User: The target is an Immunity protein 30 domain-containing protein from Bacillales.

Target sequence: MDFNEGISTLYKMRFLENEGDDIEVFESILNELANKGTNDIIPDLCIIFDDDIAEPSAGDYLIETIFYIAEHSGREEGLYKLAISIPKMLPHAEFWAERIHRTLLHSKGLVVSYMNVLENINNSTKQIIKGILLEIREDDPDLYLEKVNSILEKL

Starting minibinder sequence: GEEKRKRKLVDKAALAIHADYLESLKIVQEMKEAGLDPEGVEELAESVLQNAFAASRAAYKAGE

Structure prediction before any mutation:
């Protein structure tokens, strides 16, 4: 598969509102990208998110695809590619940037790897991600207080 | 209010699905690193992804 063509098709149909736009086609392209892609496509996948996407399943498919690729292509490298792409999702995909982090917080292994990544990115990106984590902590402290605090303590 | 609360409920279901998914991916990766059934492990990995897609879609349908 030509990764650029697949990503371009996902981007053009991401709102799933035009004739010919089909969540099953969207899913099929992501399945192929997940199985054949490497960490190099993670930044391109991050660009597809948008808070105006009418079908929220599309956002979750993107998240699931990103972590699939990172796990088999190199977890820390994949999480680095994800982290440096977060600023490019704002403000138009703020919900999804937060949801990516909520998902990540449910895995001890990903949290450990992400803490290493956050120590090695530039300060402006780090501050953006800290802001996202603080918002998650404020919104759902019962679930995330300790997890977020442990990350913030090491930044 | 009510829209935010509905979205929170769907989000909790989706996040539970993601937690199970991430654990399954970890197990698949451990099997790959151990050299267990290389062809079968590839098929299992693809099934884990497809099941996550299906579960996520079902959670949104249930919340409609």
């Amino acid at each position: 598969m030509d990764f650029n063509e697949g990503i371009s098709t996902l981007y053009k149909m991401r709102f799933l509102e035009n004739e010919g736009d089909d969540i099953e086609v969207f899913e099929s392209i992501l399945n192929e990208l997940a199985n054949k892609g490497t960490n190099d496509i993670i930044p391109d996948l991050c660009i597809i998110f948008d808070d105006d996407i009418a079908e929220p399943s599309a956002g979750d498919y993107l998240i699931e695809t990103i972590f699939y690729i990172a796990e088999h292509s190199g977890r820390e490298e994949g999480l680095y590619k994800l982290a440096i792409s977060i600023p490019k999702m704002l403000p138009h995909a703020e919900f999804w940037a937060e949801r990516i982090h909520r998902t990540l917080l449910h895995s001890k292994g990903l949290v450990v790897s992400y803490m290493n990544v956050l120590e090695n990115i530039n300060n402006s990106t780090k501050q953006i991600i800290k802001g996202i984590l603080l918002e998650i902590r404020e919104d759902d402290p019962d679930l995330y207080l300790e997890k977020v605090n442990s990350i913030l303590e090491k930044l | 209010g009510e829209e935010k609360r509905k979205r929170k409920l769907v989000d909790k279901a989706a996040l539970a699905i993601h937690a199970d998914y991430l654990e399954s991916l970890k197990i698949v990766q451990e099997m790959k690193e151990a050299g267990l059934d290389p062809e079968g492990v590839e098929e299992l990995a693809e099934s884990v992804l497809q099941n996550a897609f299906a579960a996520s879609r079902a959670a949104y349908k249930a919340g409609e």

Every structure and effect discussed here is predicted, and none is measured.

Does F53A in the binder reduce binding to the target?

Advisor: Yes, it reduces predicted binding. On the binder's second helix, F53 lies against the target's E27, N31, Y61 and E64. Alanine keeps only Y61, and although the binder's L49 also picks up that tyrosine, the binder's R7 and A52 lose their contacts. The broad ring probably covers surface that a methyl group cannot. The starting design remains the template, the one to build on and compare against.

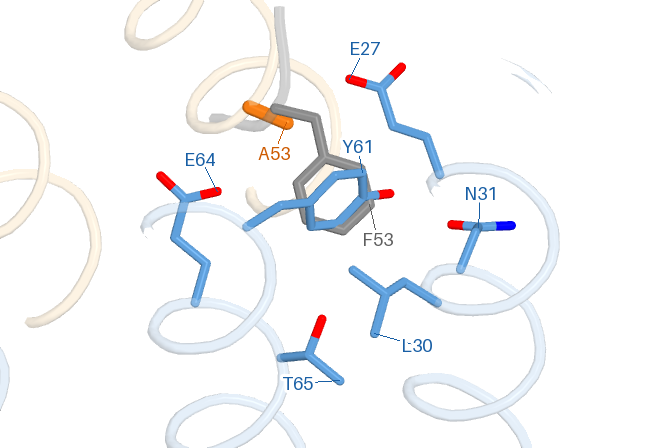
F53A, with the old side chain in gray, the new one in orange and target residues including E27, N31, Y61 and E64 in blue. In every panel, a dashed line is a polar contact in that particular model; some don't hold up in repeat predictions, and the text doesn't count them.

User: If L49V were made, would binding suffer?

Advisor: No, it is predicted to hold steady. L49, on the second helix, touches the target's E64 and Y68. The shorter valine gives up E64 but keeps Y68, which may be the more useful partner for a hydrophobic side chain. The binder's R7 also leaves the target's F95. With no clear gain, the template keeps L49.

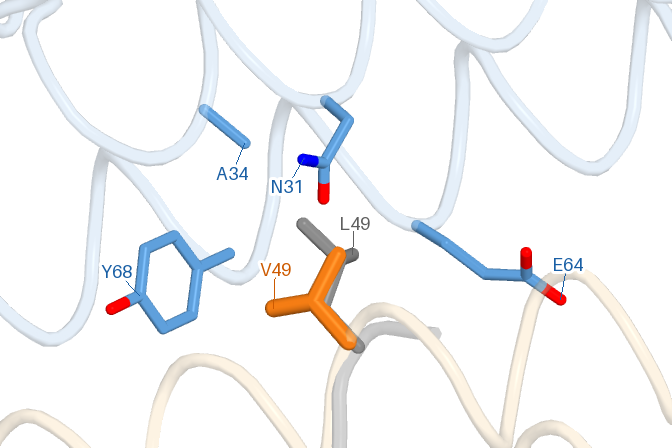
L49V beside the target's N31, A34, E64 and Y68.

User: What is the expected outcome of A52Y?

Advisor: Much weaker binding is expected. A52, on the second helix, sits snugly against the target's E64. Tyrosine only grazes that glutamate, and the binder's L49 loses contact with it too. This suggests that a large ring fits poorly here and disturbs the neighboring packing. A52 stays.

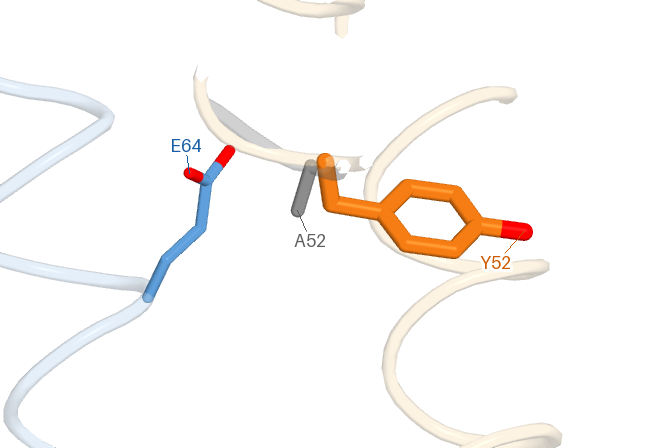
A52Y with the target's E64.

User: If we make L25M, do we lose affinity?

Advisor: Yes, predicted affinity falls sharply. L25, on the first helix, rests on the target's Y68. The methionine design cannot be placed reliably on the target, so there are no new contacts to compare. Both residues are hydrophobic, so leucine's branched shape may be what matters. The template keeps it.

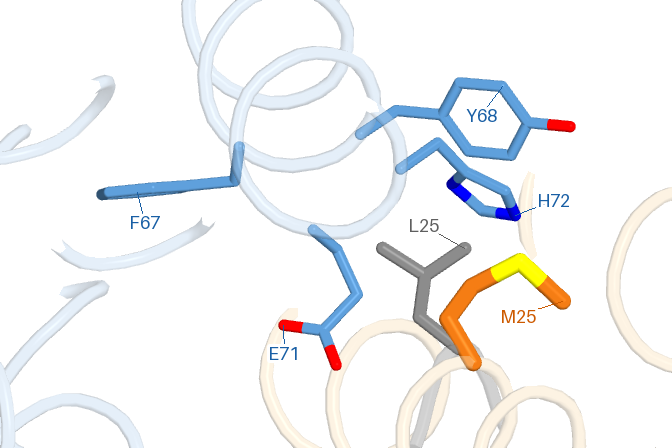
L25M near the target's F67, Y68, E71 and H72.

User: Does F53K leave affinity intact?

Advisor: No, computed affinity drops. Lysine still reaches the target's E27 and Y61 and forms a hydrogen bond to N31, but it lacks the ring's contact with E64. The binder's H18 also loses its hydrogen bond to the target's T103. Together with F53A, this suggests that the patch favors a broad aromatic face despite its acidic residues. F53 stays.

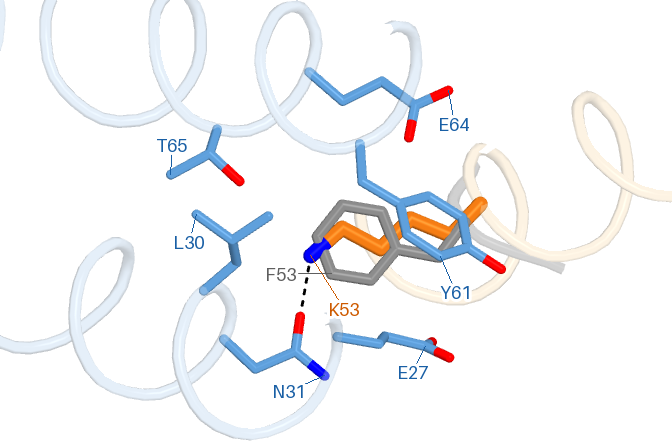
F53K among the target's E27, N31, Y61 and E64.

User: Does A14L reduce binding?

Advisor: Yes, it greatly reduces predicted binding. A14, on the first helix, only brushes the target's D60 and R99. With leucine, no trustworthy bound arrangement emerges. Its shape may be awkward beside these charged residues, but there are no contacts to confirm that. The replacement is dropped.

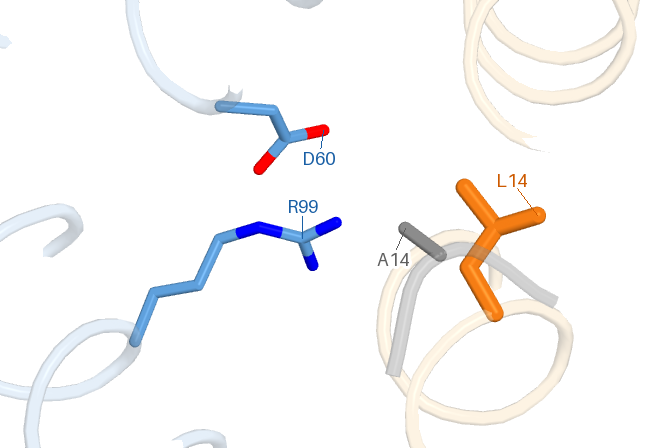
A14L beside the target's D60 and R99.

User: If A14Q were made instead, would binding suffer?

Advisor: No, it is expected to stay about level. Glutamine settles against the target's D60, which alanine hardly reaches. There seems to be room for a longer side chain, although the added contact brings no clear benefit. The template is unchanged.

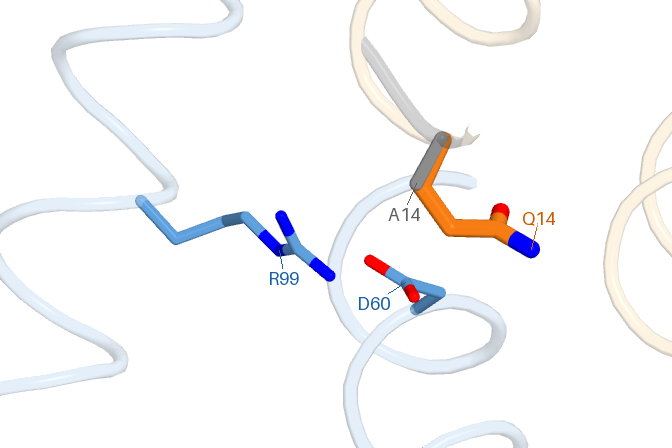
A14Q with the target's D60 and R99.

User: What is the expected outcome of R57Y?

Advisor: A large loss of binding is predicted. R57, on the second helix, lightly touches the target's E27, S57 and Y61, whereas the tyrosine design has no dependable placement. Such faint contacts do not explain so large an effect, though removing a positive charge near E27 could contribute. R57 is retained.

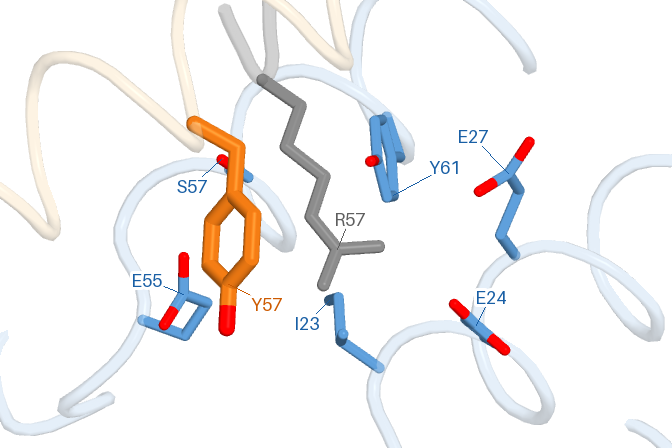
R57Y laid onto the template's pose, near target residues including E27, S57 and Y61.

User: If we make E42Q, do we lose affinity?

Advisor: No, we are predicted to gain it. E42, on the second helix, has no lasting contact with the target, and glutamine only skims the target's N35 and Y68. That explains little, but removing a negative charge may ease repulsion from a target face rich in acidic residues. The gain comes even though the binder's R7 loses the target's F95. This design becomes the template.

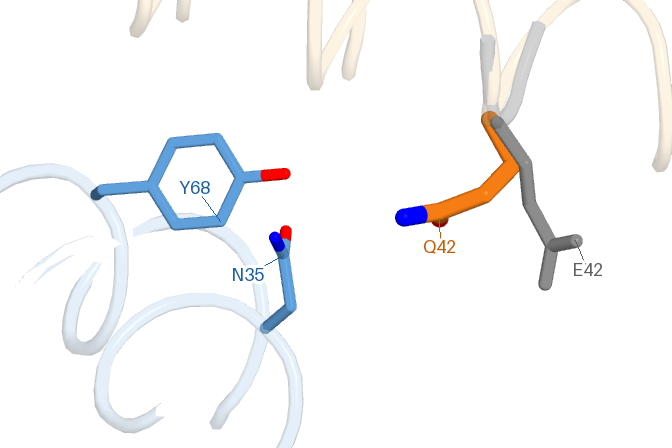
E42Q near the target's N35 and Y68.

User: Does S56T leave affinity intact?

Advisor: It actually increases computed affinity. S56, on the second helix, forms a hydrogen bond to the target's E64. Threonine preserves that bond and also nestles against the target's S57 and Y61. Its extra methyl group probably fills a small space while the hydroxyl keeps its role. S56T joins E42Q in the template.

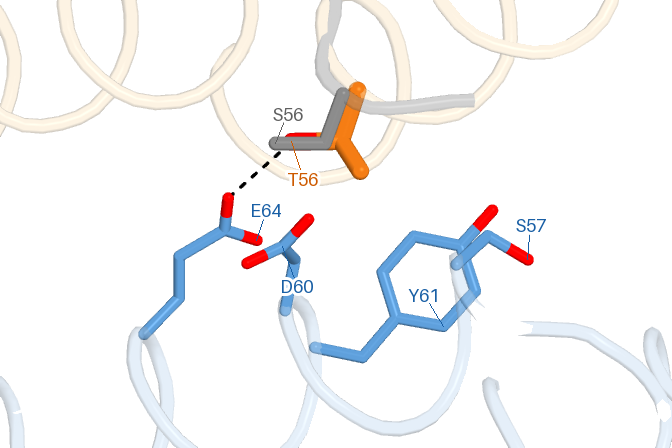
S56T among the target's S57, D60, Y61 and E64.

User: Does Y60R reduce binding?

Advisor: Yes, the predicted loss is severe. Near the end of the second helix, Y60 lies against the target's P56, S57 and D60 and forms hydrogen bonds to D60 and R99. Arginine yields no reliable complex. It could in principle pair with the aspartate, but it lacks the aromatic ring and may repel the target's R99. Y60 stays.

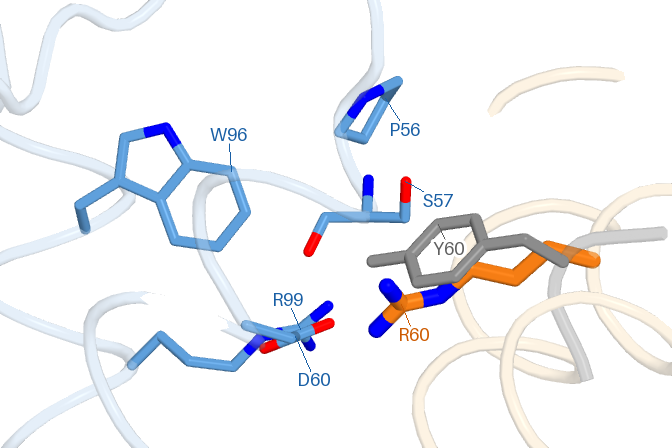
Y60R laid onto the template's pose, with the target's P56, S57, D60, W96 and R99.

User: If K4E were made, would binding suffer?

Advisor: No, modelled binding holds. Position 4 is near the start of the first helix, where neither lysine nor glutamate makes a persistent contact with the target. That probably explains why reversing the charge matters so little. The template keeps K4.

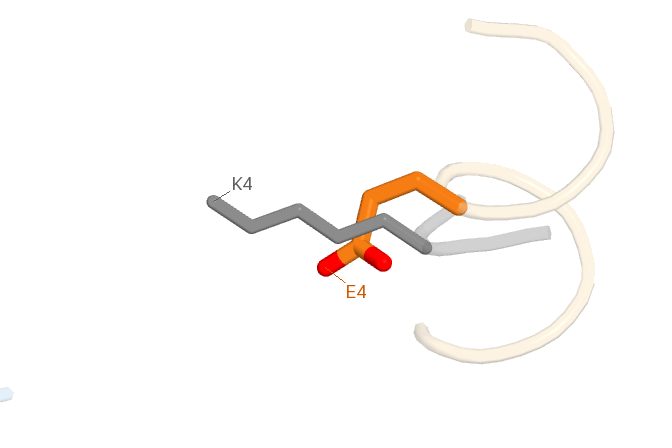
K4E, with no target residue close enough to be drawn.

User: What is the expected outcome of Q42V?

Advisor: Binding is expected to be about unchanged. Glutamine's glancing contact with the target's Y68 disappears, and valine adds nothing in its place. Two quite different neutral residues fare alike, which supports the idea that the earlier gain comes from removing glutamate's charge. Q42 stays.

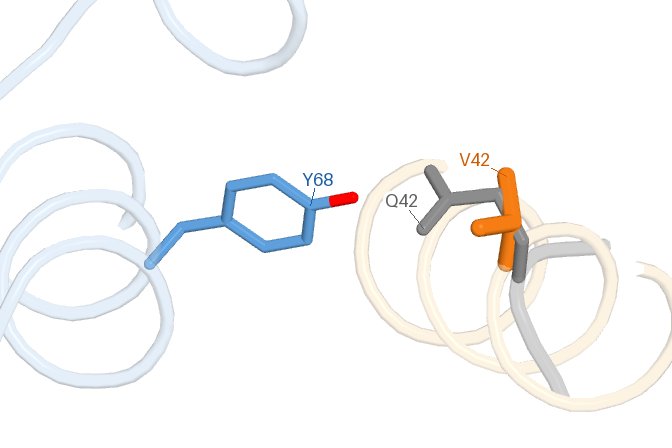
Q42V near the target's Y68.

User: If we make Q29N, do we lose affinity?

Advisor: No, predicted affinity is kept. Q29, on the first helix, leans on the target's E71. Asparagine maintains that contact and adds a hydrogen bond, while the binder's L49 loses a contact with the target's N31. These changes may cancel, or the new bond may be worth little in competition with water. The template keeps Q29.

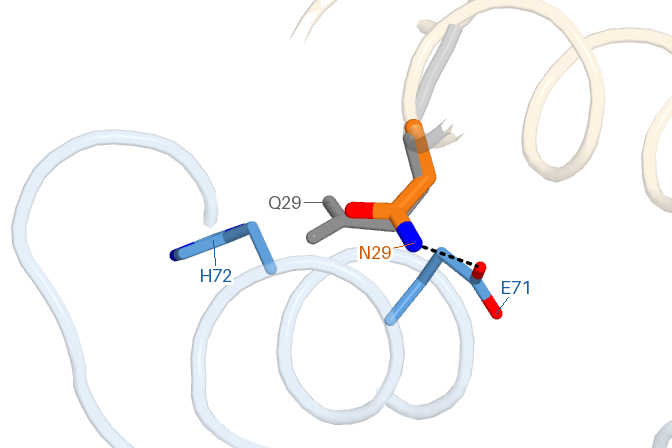
Q29N beside the target's E71 and H72.

User: Does A45G leave affinity intact?

Advisor: Yes, computed affinity is about the same. A45, on the second helix, sets its methyl group against the target's Y68, which glycine scarcely reaches. That small contact appears dispensable, perhaps because the binder's L25 and L49 also meet this tyrosine. Glycine offers no advantage, so A45 stays.

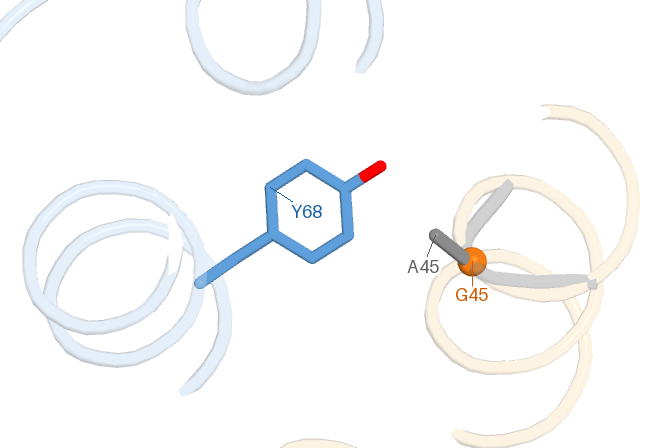
A45G with the target's Y68.

User: Does L15E reduce binding?

Advisor: No, predicted binding holds. L15, on the first helix, rests against the target's R102. Glutamate trades that packing for a salt bridge with R102 and a hydrogen bond to the target's Y144. The polar interactions may only just repay the lost packing and the cost of drawing a charge out of water. The template keeps L15.

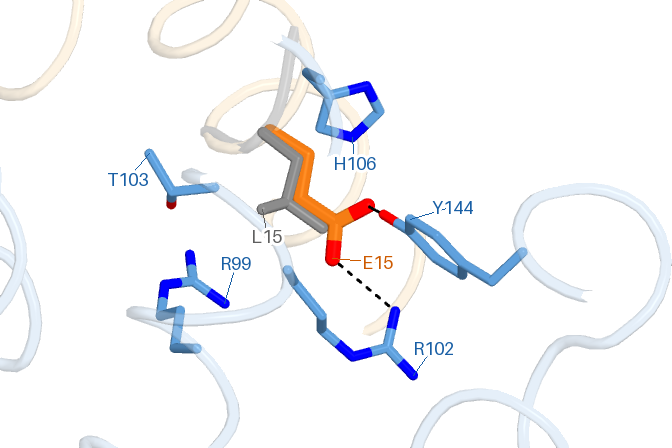
L15E among the target's R99, R102, T103, H106 and Y144.

User: If A14I were made, would binding suffer?

Advisor: No, predicted binding would actually improve. Like alanine, isoleucine only brushes the target's D60 and R99, and the binder's F53 loses a contact with the target's L30, so the contacts do not explain the gain. On the starting template, leucine fares far worse and glutamine changes little, which hints that exact shape matters more than size or hydrophobicity. A14I is carried forward.

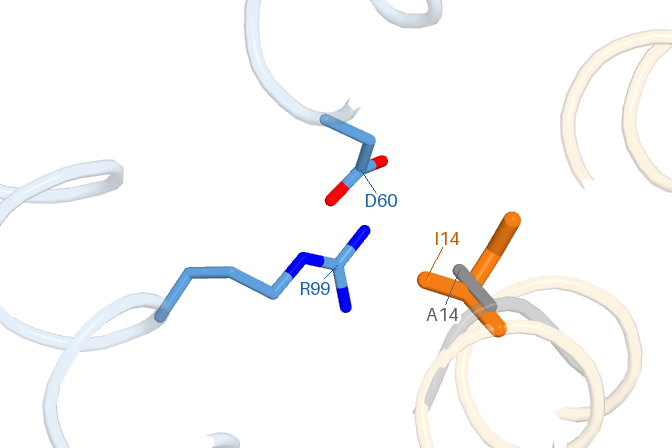
A14I beside the target's D60 and R99.

User: Which design is best overall?

Advisor: The one combining A14I, E42Q and S56T. It is predicted to bind far better than the starting design, and its interface is modelled with confidence.

Final sequence: GEEKRKRKLVDKAILAIHADYLESLKIVQEMKEAGLDPEGVQELAESVLQNAFAATRAAYKAGE

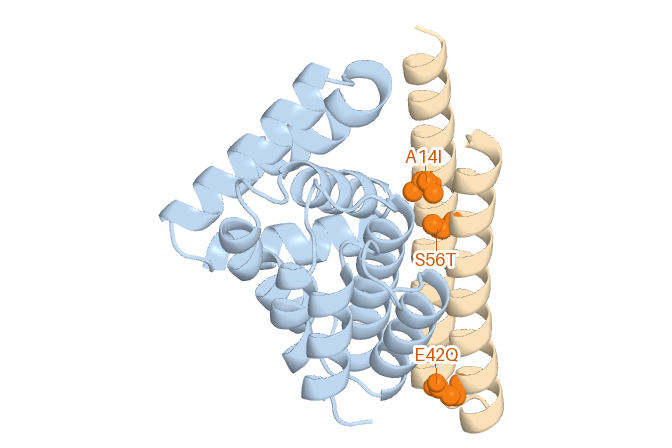
The whole final complex, with the target in pale blue, the binder in pale orange and the side chains changed by A14I, E42Q and S56T as orange spheres.

User: What does this target want from a binder?

Advisor: The predictions favor two helices fitted closely around the target's E64. On the binder's first helix, H18 forms hydrogen bonds to the target's E64 and T103, Y21 bonds to the backbone of E64, D11 pairs with the target's R99, and L22 covers the target's F67 and L110. These positions are not varied, so their importance is inferred from contacts alone. At binder position 25, against the target's F67, Y68 and E71, leucine is strongly favored over methionine.

On the second helix, the predictions favor a small residue at 52, an aromatic ring at 53, threonine's hydroxyl and methyl at 56, and tyrosine at 60 to bridge the target's D60 and R99. They also favor arginine at 57, which forms a salt bridge with the target's E27 in the final design. Where contact is light, a neutral residue suits binder position 42 and isoleucine suits 14. Binder positions 4, 15, 29, 45 and 49 tolerate the replacements tried.

The predictions argue against bulk at 52, leucine at 14, glutamate at 42, tyrosine at 57 and losing the ring at 53 or 60. An extra hydrogen bond or salt bridge does not by itself ensure stronger predicted binding.